Scientist: The target is a phosphopantetheine-binding protein from Micrococcales: MDQIEFMQLIEETLEAESGTLSYTDRLDEIDWDSLANISFIAEVDNRLGVTVNSEQLAKSLTIADLFDTIKVAIQAQ

The starting binder is a nanobody, numbered sequentially along its chain: QVQLVESGGGLVQAGGSLRLSCAASGITGSLYVSGWYRQAPGKERELVAGIVSSGGTTYYADSVKGRFTISRDNAKNTVYLQMNSLKPEDTAVYYCAARVGRVLSPPYWGQGTQVTVSS

Here is the predicted structure of the unmutated complex.
């Protein structure tokens, strides 16, 4: 999954318009909460068949950190 | 509008069990994601367990894994938390929270139900 595809996933998850988010956006400033974490895990498993580490996800601060959880999960396959 | 009503809290001895229920009303669709939070006196509210309505993906805090089980009855729009092997440190007000759809907006919250575990 490349950066463009990942941002599209995040835009769908947040119902955000294209072009309104960036990888440096802080999760605590865009209404990302504990329930969003659960939704993210479910969406990644459904679309990619990989399991995001929930401890790593809980420590994430930015959208870039969310992408890192996917990269790590793919490597752990 | 959307209302979440918790029930099932109470006083229980250590080692005992309780089942919390969260009934959602006023929904025109289905809940997308639901969770149980708890807040003990002097502590911050923490997510205990969560469930996504489709596919049934679940999350548990490490402190409750193996003891608590979250589940959902889609026909009743009700989320349950089965709490087994309760400990005094599980004492808290338990809150239900949920989102309808994927819109990134504040979740709906219930008023909370007290769980007290005596030693």
């Amino acid at each position: 999954m490349d950066q463009i595809e990942f941002m599209q996933l995040i835009e769908e998850t947040l119902e955000a318009e294209s072009g309104t988010l960036s990888y440096t956006d802080r999760l605590d400033e865009i209404d990302w909460d504990s329930l969003a974490n659960i939704s993210f895990i479910a969406e990644v498993d459904n679309r990619l068949g990989v399991t995001v580490n929930s401890e790593q996800l809980a420590k994430s601060l930015t959208i870039a950190d969310l992408f890192d959880t996917i990269k790590v999960a793919i490597q752990a396959q | 509008q959307v209302q979440l009503v918790e029930s099932g809290g109470g006083l229980v001895q250590a080692g005992g069990s309780l089942r919390l229920s969260c009934a959602a009303s006023g929904i025109t669709g289905s809940l997308y994601v639901s969770g149980w939070y708890r807040q003990a006196p002097g502590k911050e509210r923490e997510l205990v367990a969560g469930i996504v309505s489709s596919g049934g993906t679940t999350y548990y805090a490490d402190s409750v894994k193996g003891r608590f089980t979250i589940s959902r009855d889609n026909a009743k729009n009700t989320v349950y938390l089965q709490m087994n092997s309760l400990k005094p440190e599980d004492t808290a007000v338990y809150y239900c929270a949920a989102r309808v759809g994927r819109v990134l907006s504040p979740p709906y919250w219930g008023q909370g139900t007290q769980v007290t575990v005596s030693s």

Where do they meet?

Colleague: The nanobody's CDR1, CDR2 and framework cover the target helix bearing Leu35, Ile38 and Ala42. CDR3 reaches target Leu14, Ile30 and the acidic loop residues Glu15, Asp31 and Asp33. All structures and outcomes here are predictions, untested by experiment.

Scientist: For the first step, how do you rate Gly35Lys with Leu104Ile for affinity?

Colleague: Negative, as predicted. Binder Gly35 in CDR1 grazes target Leu35, while Leu104 in CDR3 rests against target Leu14 and Ile30. The variant cannot be placed reliably. Lysine may crowd the helix, but either substitution could be responsible.

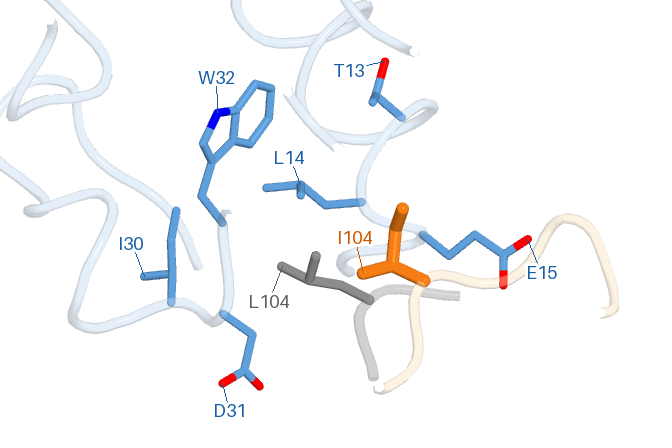
Leu104Ile is overlaid on the earlier pose, with the old side chain gray, the new one orange and target residues, including Leu14 and Ile30, blue. These views use one predicted model apiece and draw its polar contacts as dashes; only those that persist from model to model count as bonds in the text.

Scientist: Does it bind better with Val52Leu, Ala97Arg and Leu104Ile?

Colleague: No, it is predicted to bind worse. Binder Val52 in CDR2 meets target Ile38 and Ala42, and Ala97 in CDR3 brushes target Leu35. Larger residues may fit poorly there, but the pose is uncertain, and Leu104Ile is again a suspect.

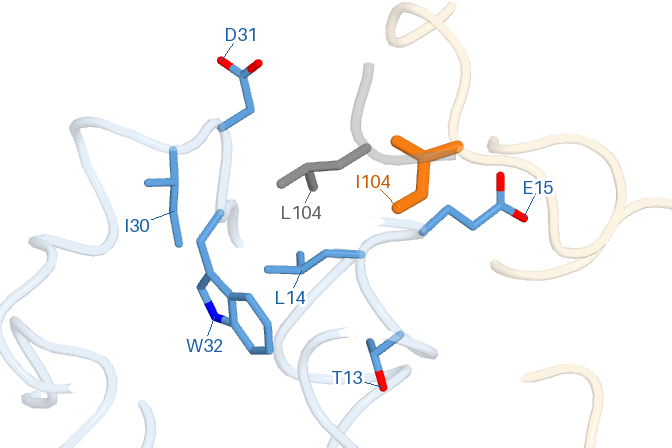
Leu104Ile is overlaid on the earlier pose beside target Leu14, Ile30 and Trp32.

Scientist: Tell me what Gly50Arg with Val103Pro does to affinity.

Colleague: It lowers predicted affinity. Gly50 in CDR2 lightly touches target Ile38, as Val103 in CDR3 does target Glu15. No dependable pose emerges. Arginine might crowd a hydrophobic surface, or proline might distort the loop.

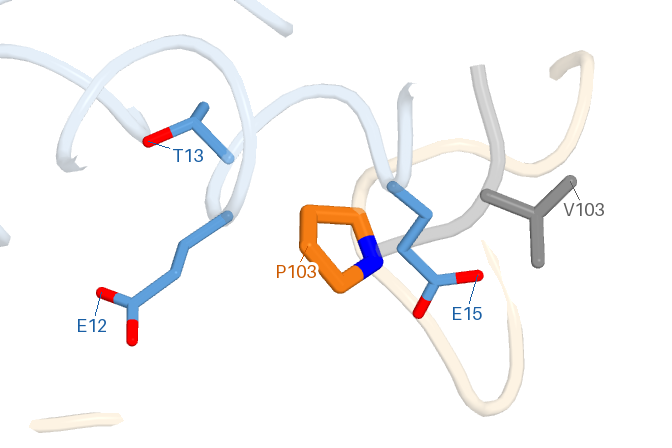
Val103Pro is overlaid on the earlier pose near target Glu12, Thr13 and Glu15.

Scientist: Rate Ser34Thr with Arg102Ser.

Colleague: Null, by the prediction, so the parent sequence stays. Either residue at binder position 34 only grazes target Leu35. Serine at 102 in CDR3 gives up packing against target Glu15 but removes a positive charge near target Arg47, and those effects may cancel.

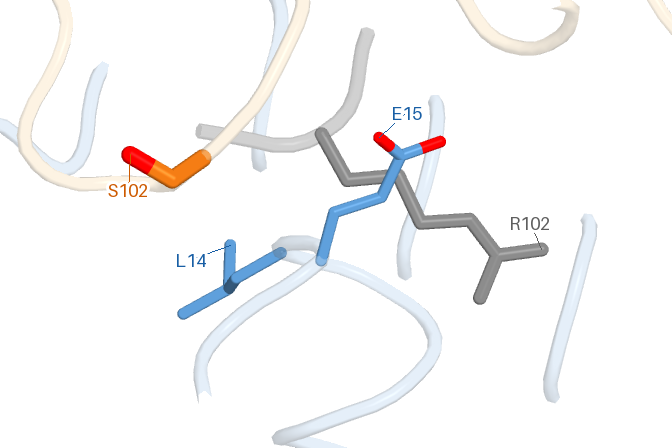
Arg102Ser appears near target Leu14 and Glu15, with the old binder laid onto the new pose.

Scientist: Does Arg102Gly alone improve binding?

Colleague: No, predicted binding is about the same, and it is not kept. Glycine makes the same trade as serine, suggesting that this arginine contributes little overall here.

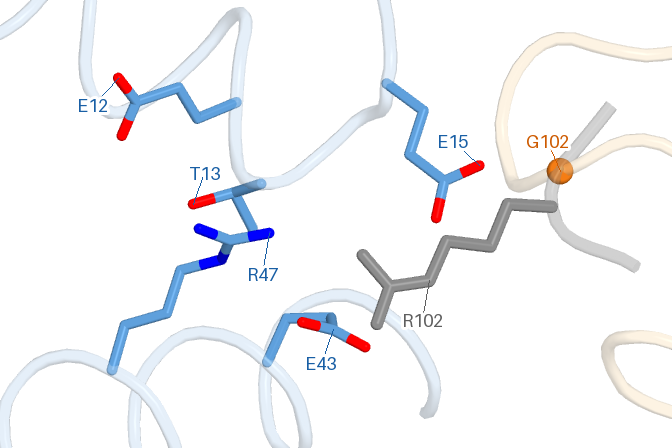
Arg102Gly is shown with target Glu15, Glu43 and Arg47.

Scientist: What does Val103Arg do?

Colleague: It greatly raises predicted affinity and enters the parent sequence. Where valine hardly reaches target Glu15, arginine lies against it and hydrogen-bonds to its backbone. A long, positive donor plausibly suits this acidic loop. Binder Tyr37 also gains a hydrogen bond to target Ser34, and binder Leu104 gains contact with target Trp32.

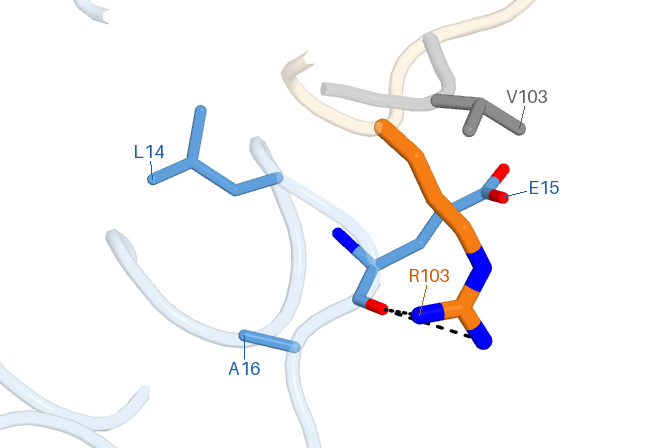
Val103Arg is shown with target Leu14, Glu15 and Ala16.

Scientist: How do you rate Val52Ala with Ser54Asp?

Colleague: Positive for predicted affinity, and both carry forward. In CDR2, alanine loosens contact with target Ile38 and Ala42, while aspartate only skims target Ala42 and Asn46. Neither explains the gain. Binder Val33 and Thr57 newly meet target Ser39 and Ile41, respectively, so the interface may settle differently.

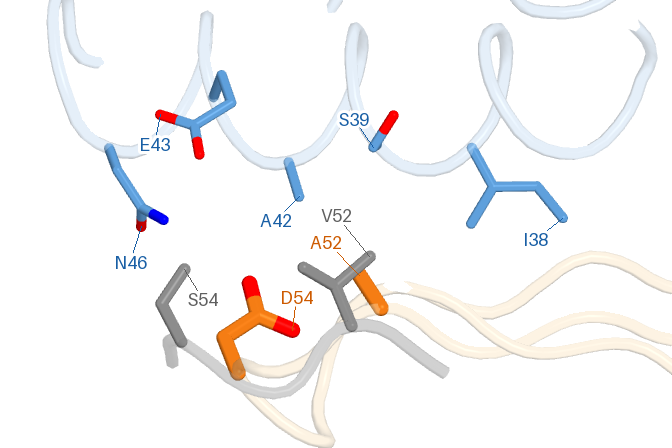
Val52Ala and Ser54Asp are shown with target Ile38, Ala42 and Asn46.

Scientist: Does it bind better with Tyr32His, Val33Ile and Leu104Ser?

Colleague: No, the prediction is far worse. In the parent sequence, Tyr32 hydrogen-bonds to target Glu43, Val33 covers target Leu35 and Ile38, and Leu104 nestles among target Leu14, Ile30 and Trp32. Small, polar serine probably sacrifices hydrophobic contact, but the pose is unresolved and the substitutions cannot be separated.

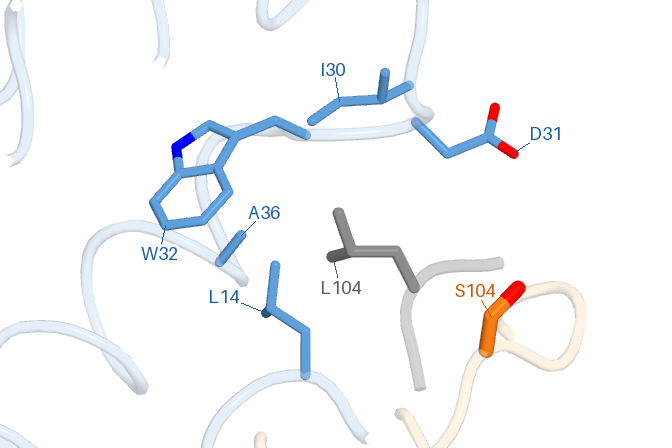
Leu104Ser is overlaid on the earlier pose among target Leu14, Ile30 and Trp32.

Scientist: Tell me what Ala52Val, Arg99Lys and Arg103Gly do.

Colleague: They sharply lower predicted affinity. Valine regains target Ile38 and Ala42, and lysine preserves CDR3's salt bridge to target Asp33. Glycine, however, loses the hydrogen bond and packing with target Glu15, a plausible cause. Binder Asp54 also comes near the similarly charged target Glu43.

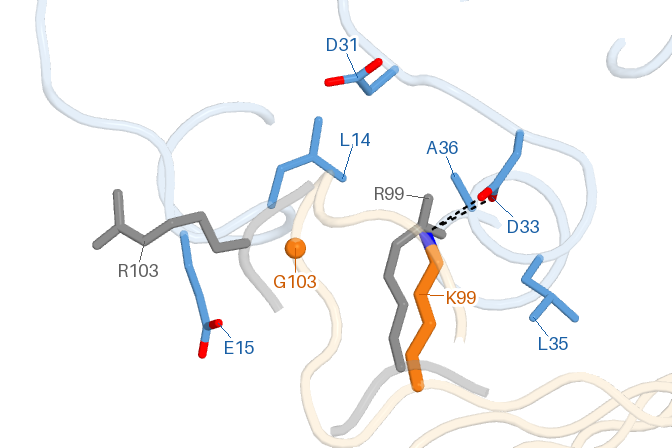
Arg99Lys and Arg103Gly are shown with target Glu15, Asp33 and Leu35.

Scientist: Rate Tyr32Phe, Gly50Tyr and Arg102Gln together.

Colleague: Strongly negative in the prediction. Phenylalanine lacks the hydroxyl of binder Tyr32, which hydrogen-bonds to target Glu43, and glutamine cannot keep the salt bridge that binder Arg102 now makes with that glutamate. Tyrosine at 50 may crowd target Ile38. Without a trustworthy pose, these explanations remain tentative.

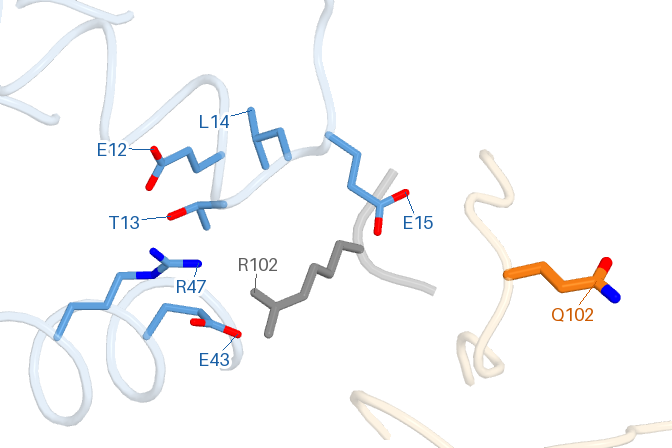
Arg102Gln is overlaid on the earlier pose near target Glu15, Glu43 and Arg47.

Scientist: Does it bind better with Ser34Ala, Ala52Val and Asp54Val?

Colleague: Yes, predicted binding is better, and this becomes the parent sequence. Binder Val54 lies against target Ala42, Glu43 and Asn46, and binder Val52 against target Ile38, Ser39 and Ala42. Binder Ala34 remains marginal. Fuller coverage of the helix, with no acid near its glutamate, may explain the joint gain.

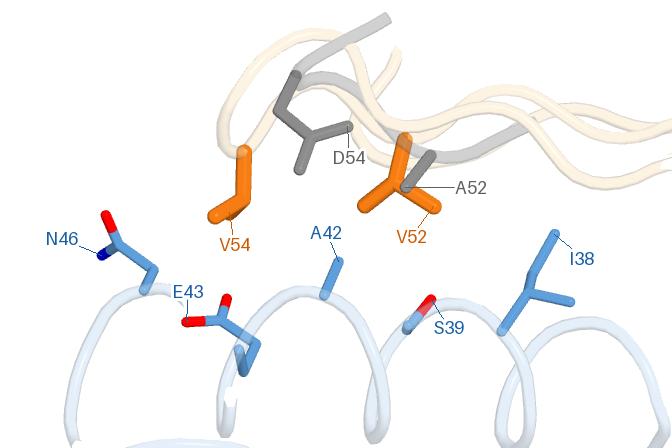
Ala52Val and Asp54Val are shown with target Ile38, Ala42, Glu43 and Asn46.

Scientist: What do Tyr32Arg and Leu104Arg do?

Colleague: They lower expected affinity greatly. The new contacts are uncertain, but one substitution replaces the ring against target Ser39, and the other probably brings charge into the hydrophobic patch around target Leu14 and Ile30.

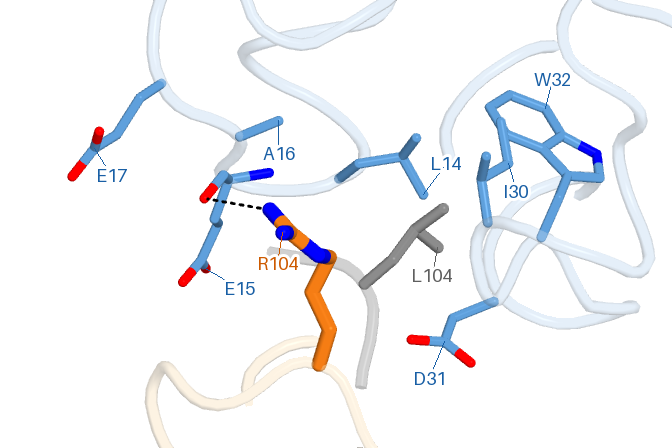
Leu104Arg is shown with target Leu14, Ile30 and Trp32.

Scientist: How do you rate Gly50Leu with Tyr59Met?

Colleague: Strongly negative, as modelled. Leucine adds contact with target Ser34 and Ile38, and methionine still meets that isoleucine. Yet binder Val33, Tyr37 and Leu47 lose packing with target Ile38, Leu35 and Ser34, respectively. Bulk at position 50 may displace its neighbours from the helix.

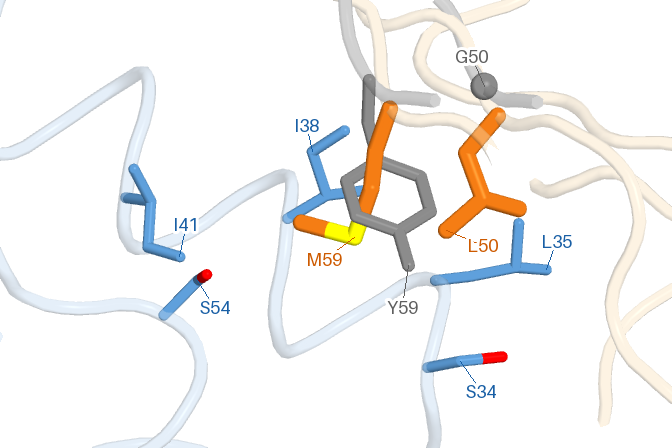
Gly50Leu and Tyr59Met are shown with target Ser34, Leu35 and Ile38.

Scientist: Does Leu104Phe improve binding?

Colleague: No, it is predicted to bind far worse. Phenylalanine reaches target Ala16 and Leu21 and makes a backbone hydrogen bond with target Leu14, but leaves target Asp31 and Trp32. Binder Arg103 also loses its hydrogen bond to target Glu15. The ring seems to shift the loop, costing more than it adds.

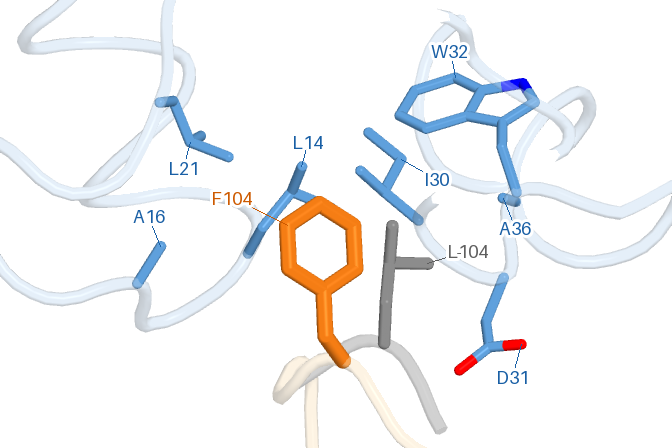
Leu104Phe is shown with target Leu14, Ala16, Leu21 and Ile30.

Scientist: Tell me what Arg103Val does.

Colleague: It lowers predicted affinity steeply. Valine only brushes target Leu14, giving up the hold on target Glu15, and binder Tyr37 loses its hydrogen bond to target Ser34. This step reverses the earlier gain, suggesting that the arginine also steadies the wider interface.

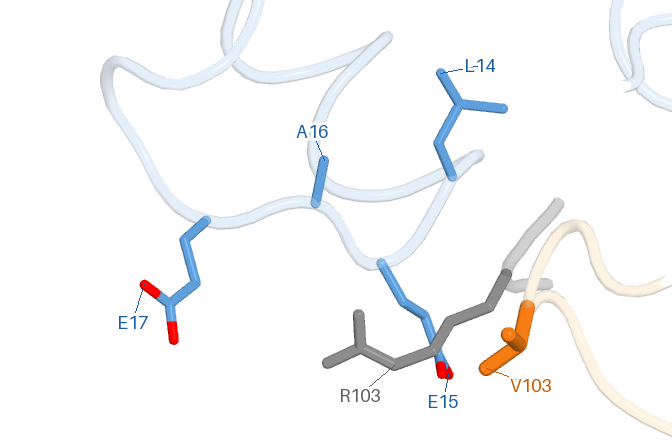
Arg103Val is shown with target Leu14, Glu15 and Ala16.

Scientist: Rate Val54Thr with Arg103Gly.

Colleague: Strongly negative for computed affinity. Threonine retains only a light touch on target Asn46. Glycine forms a backbone hydrogen bond with target Thr13 but loses target Glu15. The new bond apparently cannot offset the combined losses.

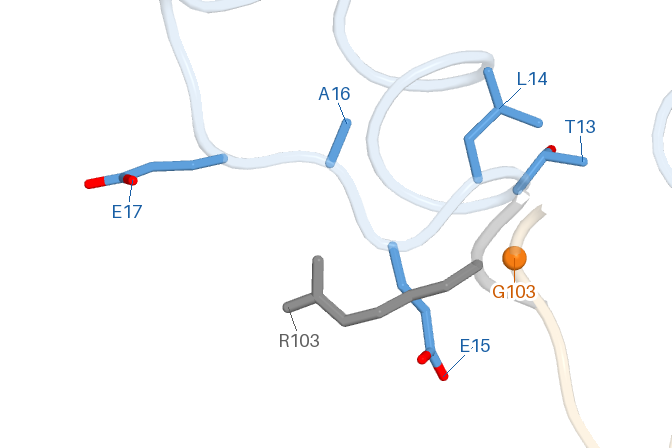
Arg103Gly is shown with target Thr13, Leu14 and Glu15.

Scientist: Does it bind better with Arg99Tyr and Leu104Glu?

Colleague: No, far worse by prediction, with no reliable placement. Binder Arg99 pairs with target Asp33 and hydrogen-bonds to the backbone of target Asp31. Tyrosine removes that positive charge, while glutamate probably suits neither the hydrophobic patch nor its acidic rim.

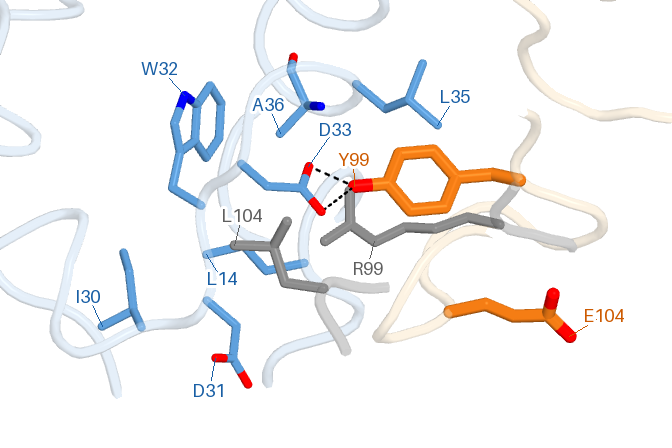
Arg99Tyr and Leu104Glu are shown with target Leu14, Ile30, Asp31 and Asp33.

Scientist: What do Ala34Ile and Arg99Tyr do?

Colleague: They greatly lower modelled affinity. Again the pose is uncertain, and tyrosine cannot form the salt bridge. Isoleucine adds bulk near target Leu35, though its share of the loss is unclear.

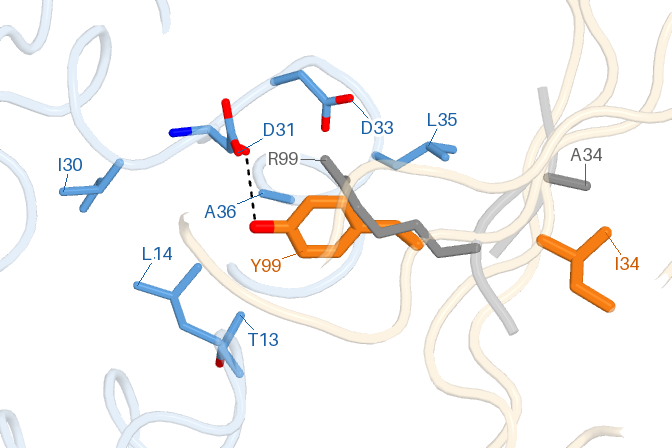
Arg99Tyr and Ala34Ile are shown with target Asp31, Asp33 and Leu35.

Scientist: How do you rate Arg99Tyr alone?

Colleague: Strongly negative for predicted affinity. This substitution is enough to leave the binder without a credible pose. A bulky, neutral ring seems a poor replacement for a flexible, positive partner to target Asp33.

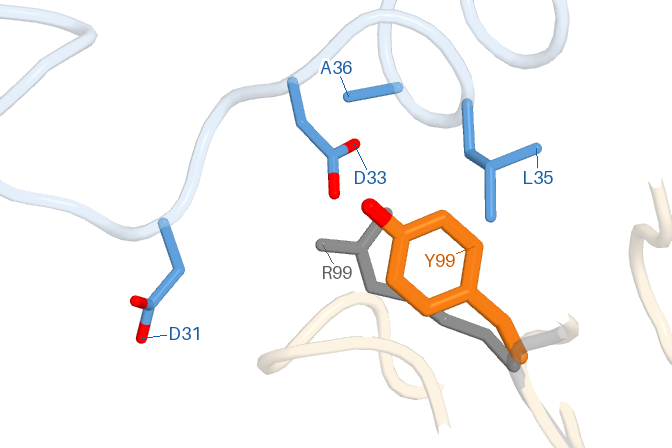
Arg99Tyr is overlaid on the earlier pose near target Asp31, Asp33 and Leu35.

Scientist: Which design comes out best overall?

Colleague: The one carrying Ser34Ala, Ser54Val and Val103Arg. It has a confidently modelled interface and is predicted to bind far better than the start: QVQLVESGGGLVQAGGSLRLSCAASGITGSLYVAGWYRQAPGKERELVAGIVSVGGTTYYADSVKGRFTISRDNAKNTVYLQMNSLKPEDTAVYYCAARVGRRLSPPYWGQGTQVTVSS

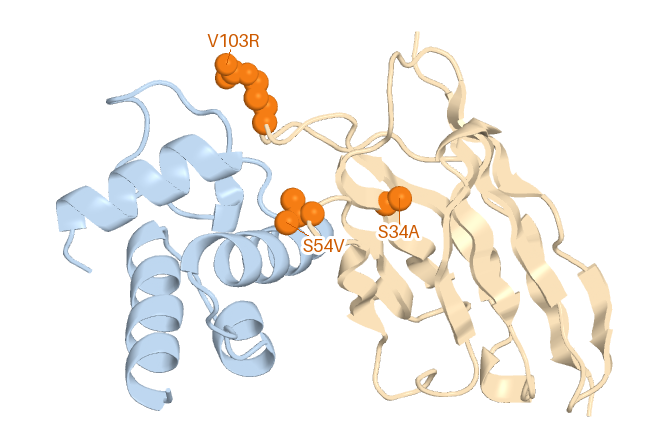
The final complex shows the target in pale blue and the binder in pale orange, with side chains that differ from the start as orange spheres.

Scientist: What does this target want from a binder?

Colleague: The predictions favor a CDR3 with Arg99 facing target Asp31 and Asp33, Arg103 holding the backbone of target Glu15, and Leu104 fitted among target Leu14, Ile30 and Trp32. Along the target helix, they favor compact hydrophobic residues such as binder Val52 and Val54, though that evidence comes from combined substitutions. Binder Tyr32 and Tyr37 supply hydrogen bonds, while binder position 102 tolerates small residues, at least in the starting design.

They disfavor tyrosine at binder position 99, losing the arginine at 103, and phenylalanine at 104. Every combination that replaces binder Leu104 or enlarges binder Gly35 or Gly50 also fares worse. Added bulk appears unhelpful where it costs neighbouring residues their contacts.